The target was a bacterial uroporphyrinogen-III C-methyltransferase.

Target sequence: MAEIRIKRVYETPTENDGFRVLVDRLWPRGISKEHAALADWWKDIAPSPELRKWFGHKAENFAEFTEKYRTELSTGSAAPAHMKTAAEHLAKGENVTLLYGAKDPKLNQAVVLRDWMNGMMDK

Starting nanobody, numbered sequentially rather than by an antibody scheme: EVQLVESGGGLVQPGRSLTLSCAASGSISSIGLMGWYRQAPGKQRELVAAIVAKLLVYADSVKGRFTISRDNAKNSIYLQMNSLRPEDTALYYCARIGFSGGARYYWGQGTQVTVSS

Predicted complex (target, then binder):
């Protein structure tokens, strides 16, 4: 059954990944487009440059980062079209995999985005 | 627990119309996706139409002929099927999918639609 997943972009693609989309604003270092195997790049849904700089990948900032990023998602203009694309894939039984470059598998923007999108799907 | 009850299937001639109905019962804490799926003999089950996050999603094969709608007060969805073709012949399932807290799927028993001369 289809779901929204997160995965580090450096991990090997599999067929179960379904629709693979990068959710970093900047291209991750050390990976080619061929090896990333993206279906799309949703750079405009990523945290704003200002929020990313403020976060600084510091664990102590993650709770506040989460609230600020959720506000950007809810008040900005990028999410509606991407939500529609995700909904279409999920309805057809295809997974949607949000790809990220960060090393920390828990304290990153993709975790926040997945949880936000799941909540929006259930509204 | 959510239960889904489909109705409205039947035998019709090509070019005619049918309306399918699906009533949801039981405890509903969130809406998620509600939609119609179909399975023809020897084929995999496929999306027909769905409502999710207030968006409407249609399979390419039914766009312009089928319309999905929802009546929130009756906790029901409908599928208006116009200009029916023999290839629309299938068992039609109502489905509900919740996403938060892990994907959870609920299926009806299905209603048969047969389009034949």
């Amino acid at each position: 059954m289809a779901e929204i997943r997160i995965k580090r972009v450096y991990e090997t693609p599999t067929e179960n990944d379904g629709f693979r989309v990068l959710v970093d604003r900047l291209w991750p270092r050390g990976i080619s487009k061929e090896h990333a195997a993206l279906a799309d790049w949703w750079k405009d849904i990523a945290p704003s440059p200002e929020l990313r700089k403020w976060f600084g990948h510091k664990a102590e900032n993650f709770a506040e980062f989460t609230e600020k990023y959720r506000t950007e998602l809810s008040t900005g203009s990028a999410a509606p079209a991407h939500m529609k694309t995700a909904a279409e894939h999920l309805a057809k039984g295809e997974n949607v995999t949000l790809l990220y470059g960060a090393k920390d598998p828990k304290l990153n923007q993709a975790v926040v985005l997945r949880d936000w999108m799941n909540g929006m799907m259930d509204k | 627990e959510v239960q889904l009850v489909e109705s409205g299937g039947g035998l019709v001639q090509p070019g005619r119309s049918l309306t399918l109905s699906c009533a949801a019962s039981g405890s509903i804490s969130s809406i998620g996706l509600m939609g119609w799926y179909r399975q023809a003999p020897g084929k995999q089950r496929e999306l027909v139409a769905a409502i999710v996050a207030k968006l409407l999603v249609y399979a390419d094969s039914v766009k312009g002929r089928f319309t999905i709608s929802r009546d929130n007060a009756k906790n029901s969805i409908y599928l208006q099927m116009n200009s029916l073709r023999p290839e629309d012949t299938a068992l039609y399932y109502c489905a509900r999918i919740g996403f938060s807290g892990g994907a959870r799927y609920y299926w009806g028993q299905g209603t048969q639609v047969t389009v034949s001369s």

All structures and binding outcomes described here were computed, not measured.

The first step, Y105M in the nanobody's CDR3, gave a large predicted loss of binding against the parent, meaning the best design so far. The tyrosine had rested against target M1 and hydrogen-bonded to the backbone of target A2. With methionine, which has neither ring nor hydroxyl, no reliable complex emerged.

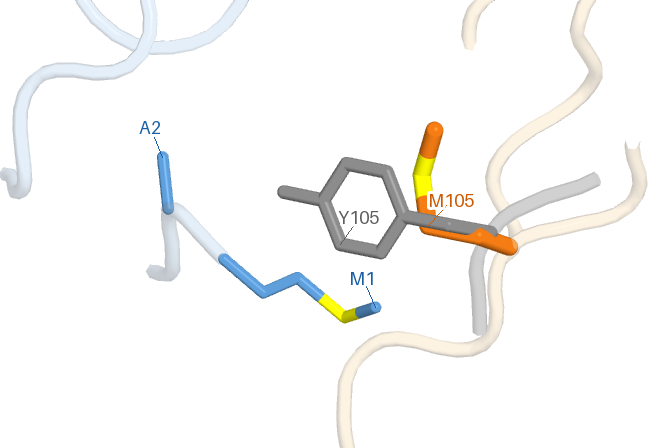
Y105M beside target M1 and A2, with the old side chain in gray, the new one in orange and target residues in blue. Each close-up shows one of several predicted models, with close polar atoms joined by dashes; some don't hold up in repeat predictions, and the text doesn't count them.

Pairing L33V in CDR1 with V52N in CDR2 was predicted to weaken binding greatly. In the parent, L33 lay against target A91, and V52 against target A87 and M121. The variant could not be placed with certainty. Shortening one side chain and making the other polar may both have suited this nonpolar surface poorly.

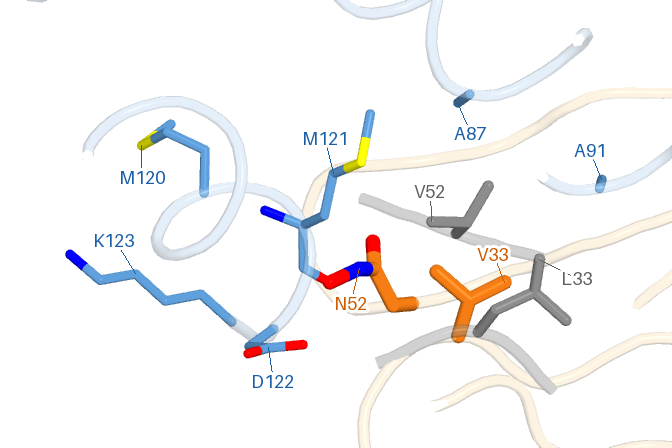
V52N and L33V, with target A87, A91 and M120 to K123.

The CDR2 swaps A50S and V57L also produced a large predicted loss. Binder A50 had only grazed target A91, while binder V57 leaned on target E88. No dependable binding mode remained to show whether the added hydroxyl or the longer, differently branched leucine was responsible.

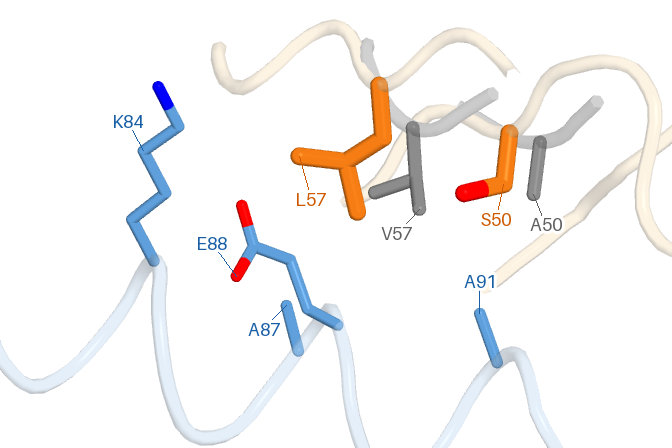
V57L and A50S, with target K84, A87, E88 and A91.

V52L alone was predicted to weaken binding. Leucine kept valine's contact with target M121 but lost target A87, and CDR1 changed partners. Binder S30 gained contacts with target D122 and K123, and binder L33 traded target A91 for a backbone hydrogen bond with M121. The bonds from binder I31 to target D122 and from binder S100 to target N118 disappeared. The longer side chain seemed to shift the fit without improving it.

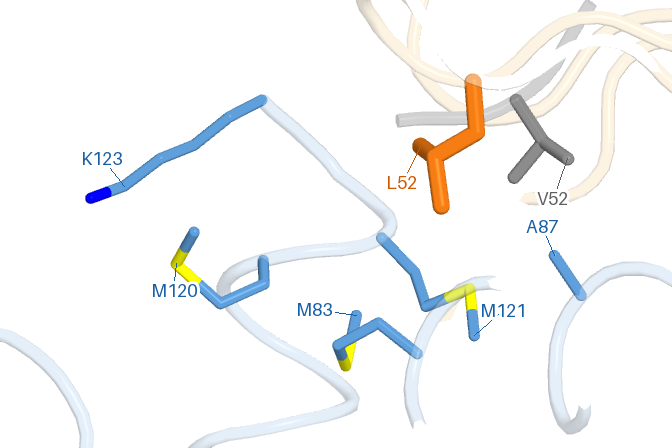
V52L among target M83, A87, M120, M121 and K123.

Y105I brought a large predicted loss. Isoleucine is hydrophobic, but it apparently could not stand in for a tyrosine that both covered target M1 and bonded to the target A2 backbone, and the nanobody's placement became uncertain.

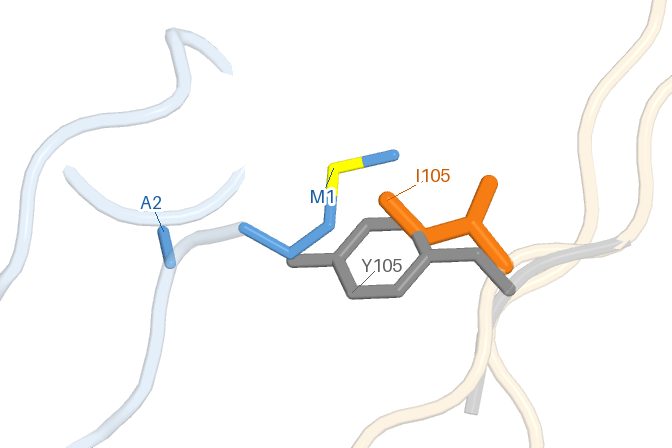
Y105I laid onto the parent's pose, beside target M1 and A2.

L55W in CDR2 gave a predicted gain, and this variant replaced the starting design as the parent. Leucine had touched target K84, whereas tryptophan reached both M83 and K84. The broad indole ring probably covered more of the helix's nonpolar surface, which includes the hydrocarbon stem of the lysine. The gain came even though binder V52 lost target M121 and binder S100 lost its bond to the target N118 backbone.

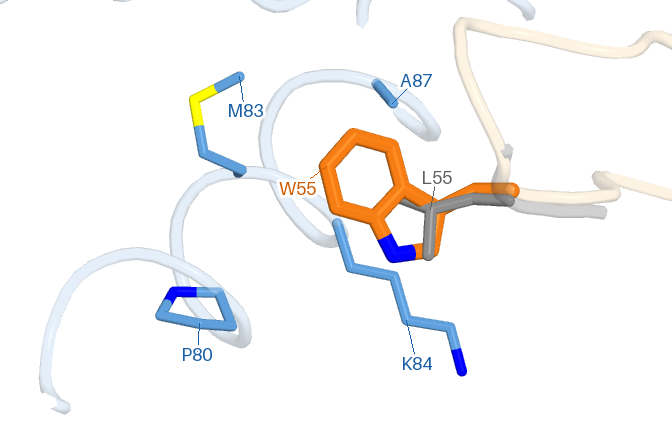
L55W with target P80, M83, K84 and A87.

Together, V57I and the CDR3 swap F99Y were predicted to strengthen binding, and both were carried forward. Isoleucine added target A87 to the contacts valine made with E88 and A91, and binder V52 regained target M121. Tyrosine kept phenylalanine's packing against target L90, N118 and M121, along with the backbone hydrogen bond to D122. The contacts pointed to fuller packing at position 57, but neither swap was tested alone.

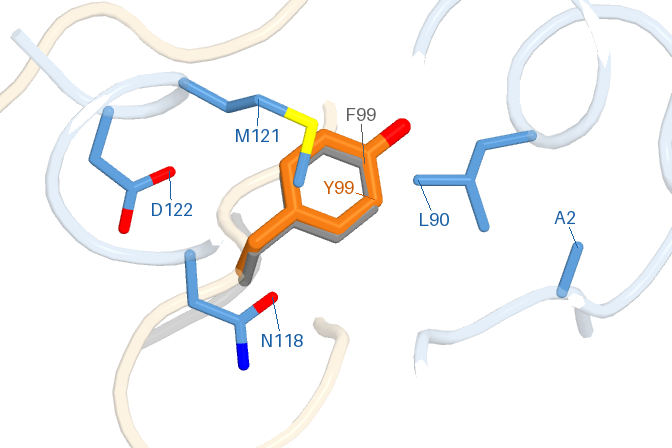
F99Y with target A2, L90, N118, M121 and D122.

A large predicted loss followed Y58M with Y99V. Binder Y58 had no persistent contact with the target, whereas Y99 had spanned target L90, N118 and M121. The variant found no convincing position on the target. Valine was plausibly too small to replace the ring, although Y58 may also have supported the shape of CDR2.

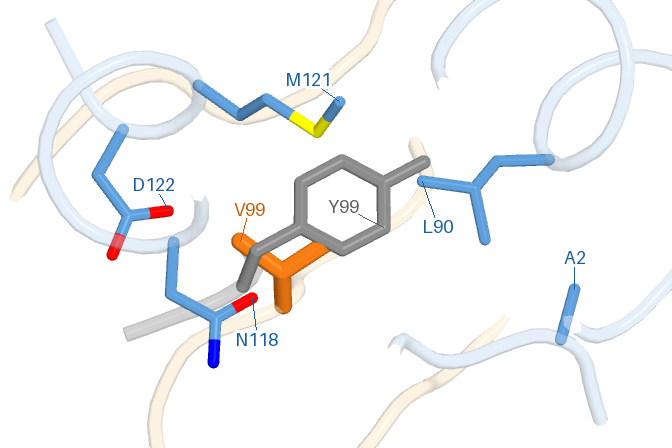
Y99V with target A2, L90, N118, M121 and D122.

I31P in CDR1 left predicted binding about the same and was not adopted. Isoleucine had formed a backbone-to-backbone hydrogen bond with target D122, and proline, which has no amide hydrogen, lay against target K123 instead. Either the bond contributed little or the packing made up for it.

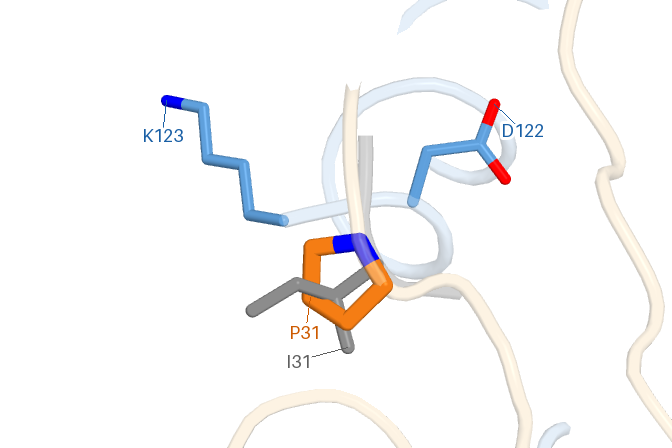
I31P beside target D122 and K123.

S30G in CDR1 and A103L in CDR3 were jointly predicted to weaken binding sharply. The serine had rested on target D122, and the alanine had just brushed target M1, A2 and E3. Glycine may have loosened its loop, or leucine may have crowded the target's N-terminus, but the modelled complex was too uncertain to tell.

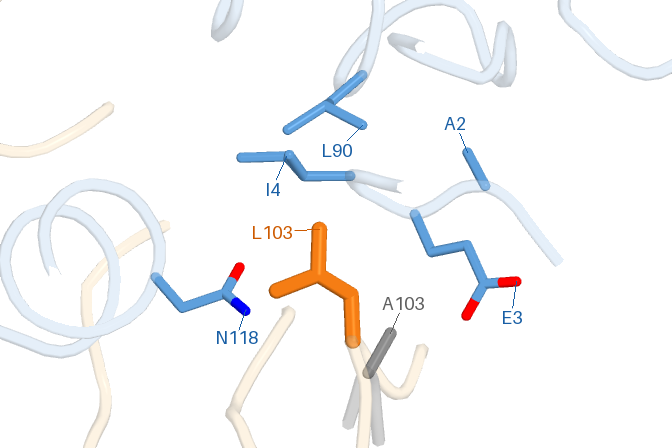
A103L with target A2, E3, I4, L90 and N118.

W55F made no appreciable difference to predicted binding, so the parent kept tryptophan. Phenylalanine preserved the contacts with target M83 and K84, and binder S100 recovered its bond to the target N118 backbone. A smaller aromatic ring thus appeared sufficient here.

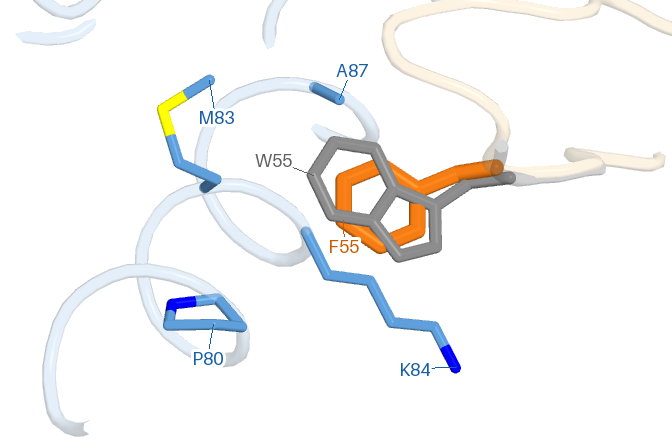
W55F with target P80, M83, K84 and A87.

Combining S30H with Y99V resulted in a large predicted loss. Histidine only skimmed target D122, on which serine had packed. Valine lost the ring's contacts with target L90 and M121 and the backbone bond to D122, and scarcely reached N118. Binder L47 also parted from target K92, binder I57 parted from target A91, and binder S100 lost its backbone bond to target D122. Both steps containing Y99V suggested a need for a large side chain, though each included a second swap.

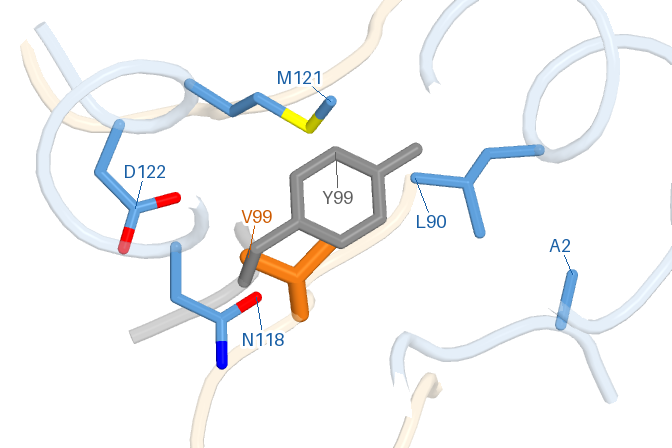
Y99V near target A2, L90, N118, M121 and D122.

I57A with Y99F was predicted to weaken binding substantially. Alanine retained only target E88, giving up A87 and A91, while phenylalanine made the same contacts as tyrosine. Reduced packing at position 57 was the likelier cause, but a contribution from the missing hydroxyl could not be excluded.

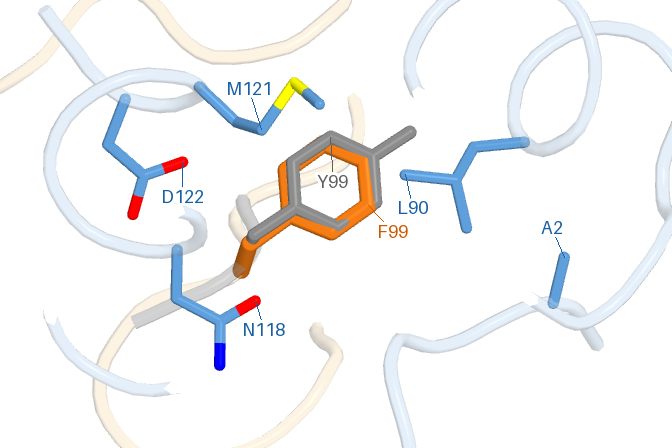
Y99F with target A2, L90, N118, M121 and D122.

V52F with Y99F likewise gave a large predicted loss. Binder F52 added target M83 to valine's contacts with A87 and M121, and position 99 kept its partners. Binder S30, L33 and W55 gained contacts with target K123, A87 and P80, respectively. However, binder I57 lost target A91, and binder Y105 lost its bond to target A2. The bulk at position 52 may have displaced the nanobody, creating new contacts at the cost of more valuable ones.

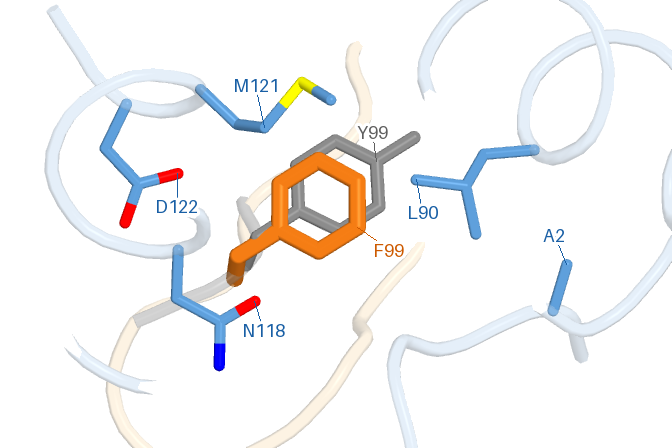
Y99F near target A2, L90, N118, M121 and D122.

For Y105F, the predicted loss was large. This swap removed only the hydroxyl from the residue that had met target M1 and A2, yet it left no well-defined complex. Together with the methionine and isoleucine results, this suggested that the hydrogen bond to the target A2 backbone mattered and that nonpolar packing alone was insufficient.

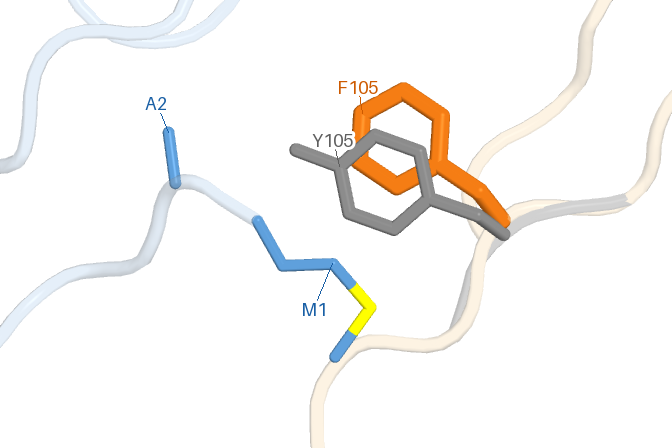
Y105F laid onto the parent's pose, beside target M1 and A2.

G32V in CDR1, combined with Y105F, was predicted to weaken binding severely. The glycine had shared a backbone hydrogen bond with target D122, and the tyrosine had bonded to target A2. Again no trustworthy arrangement emerged. Because Y105F had that effect by itself, the step revealed little about position 32.

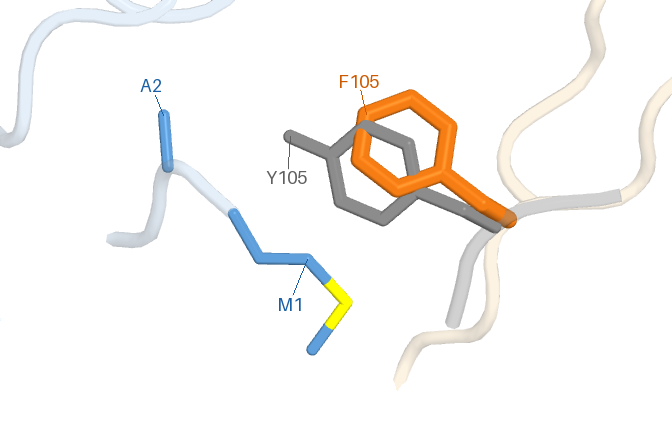
Y105F with target M1 and A2, the variant overlaid on the parent's pose.

G98F in CDR3 yielded a predicted gain and entered the parent. Glycine had hardly reached target D122, whereas phenylalanine packed against it, with no other contact changes. The ring probably added buried surface beside a residue already held by hydrogen bonds, and replacing glycine may also have stiffened the loop.

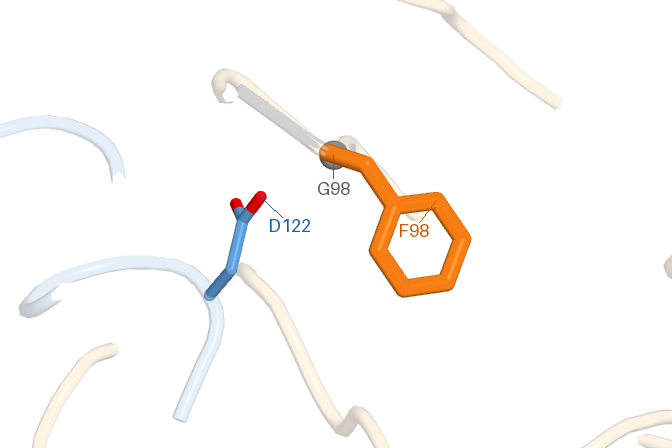
G98F beside target D122.

With I31L, predicted binding was essentially unchanged, and the parent was retained. Leucine kept the backbone hydrogen bond with target D122 but lost isoleucine's contact with target K123, which suggested that this side-chain contact counted for little.

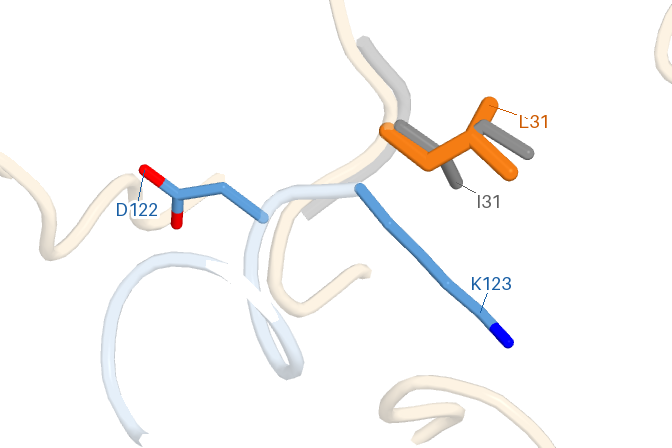
I31L beside target D122 and K123.

The best design overall carried L55W, V57I, G98F and F99Y. It showed a large predicted gain over the starting nanobody, and its interface was modelled with confidence.

Final sequence: EVQLVESGGGLVQPGRSLTLSCAASGSISSIGLMGWYRQAPGKQRELVAAIVAKWLIYADSVKGRFTISRDNAKNSIYLQMNSLRPEDTALYYCARIFYSGGARYYWGQGTQVTVSS

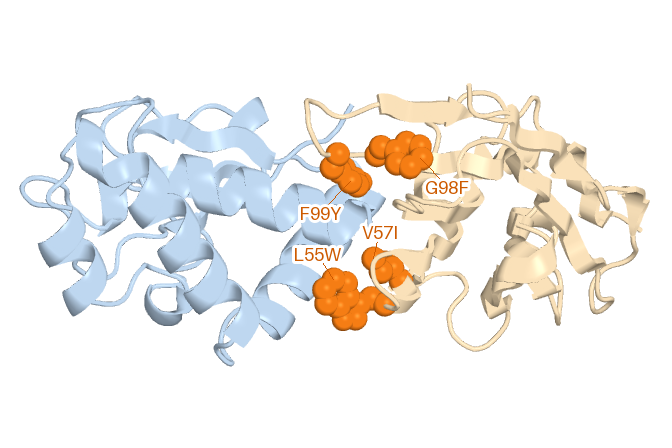
The final complex, with the target in pale blue, the binder in pale orange and side chains that differ from the start as orange spheres.

Taken together, the predictions favored a binder that laid nonpolar side chains along the target's helical surface from P80 to K92 and surrounded target D122 with hydrogen bonds. Along the helix, they favored tryptophan or phenylalanine at binder position 55, facing target M83 and K84, and valine at position 52. Isoleucine at position 57 spanned target A87, E88 and A91, although its predicted benefit was seen only alongside F99Y. Binder L33, Y37 and L47 converged on target A91, but their separate contributions were not tested.

Near the target's termini, the predictions favored phenylalanine at binder position 98 against target D122, probably an aromatic ring at 99 across target L90, N118 and M121, and specifically tyrosine at 105 for the target A2 backbone. Binder residues 31, 32, 99 and 100 supplied the hydrogen bonds to target D122, though position 31 tolerated both leucine and proline. The predictions argued most clearly against removing the hydroxyl at binder position 105 or enlarging position 52 and, on the evidence of paired swaps, against shrinking positions 57 or 99.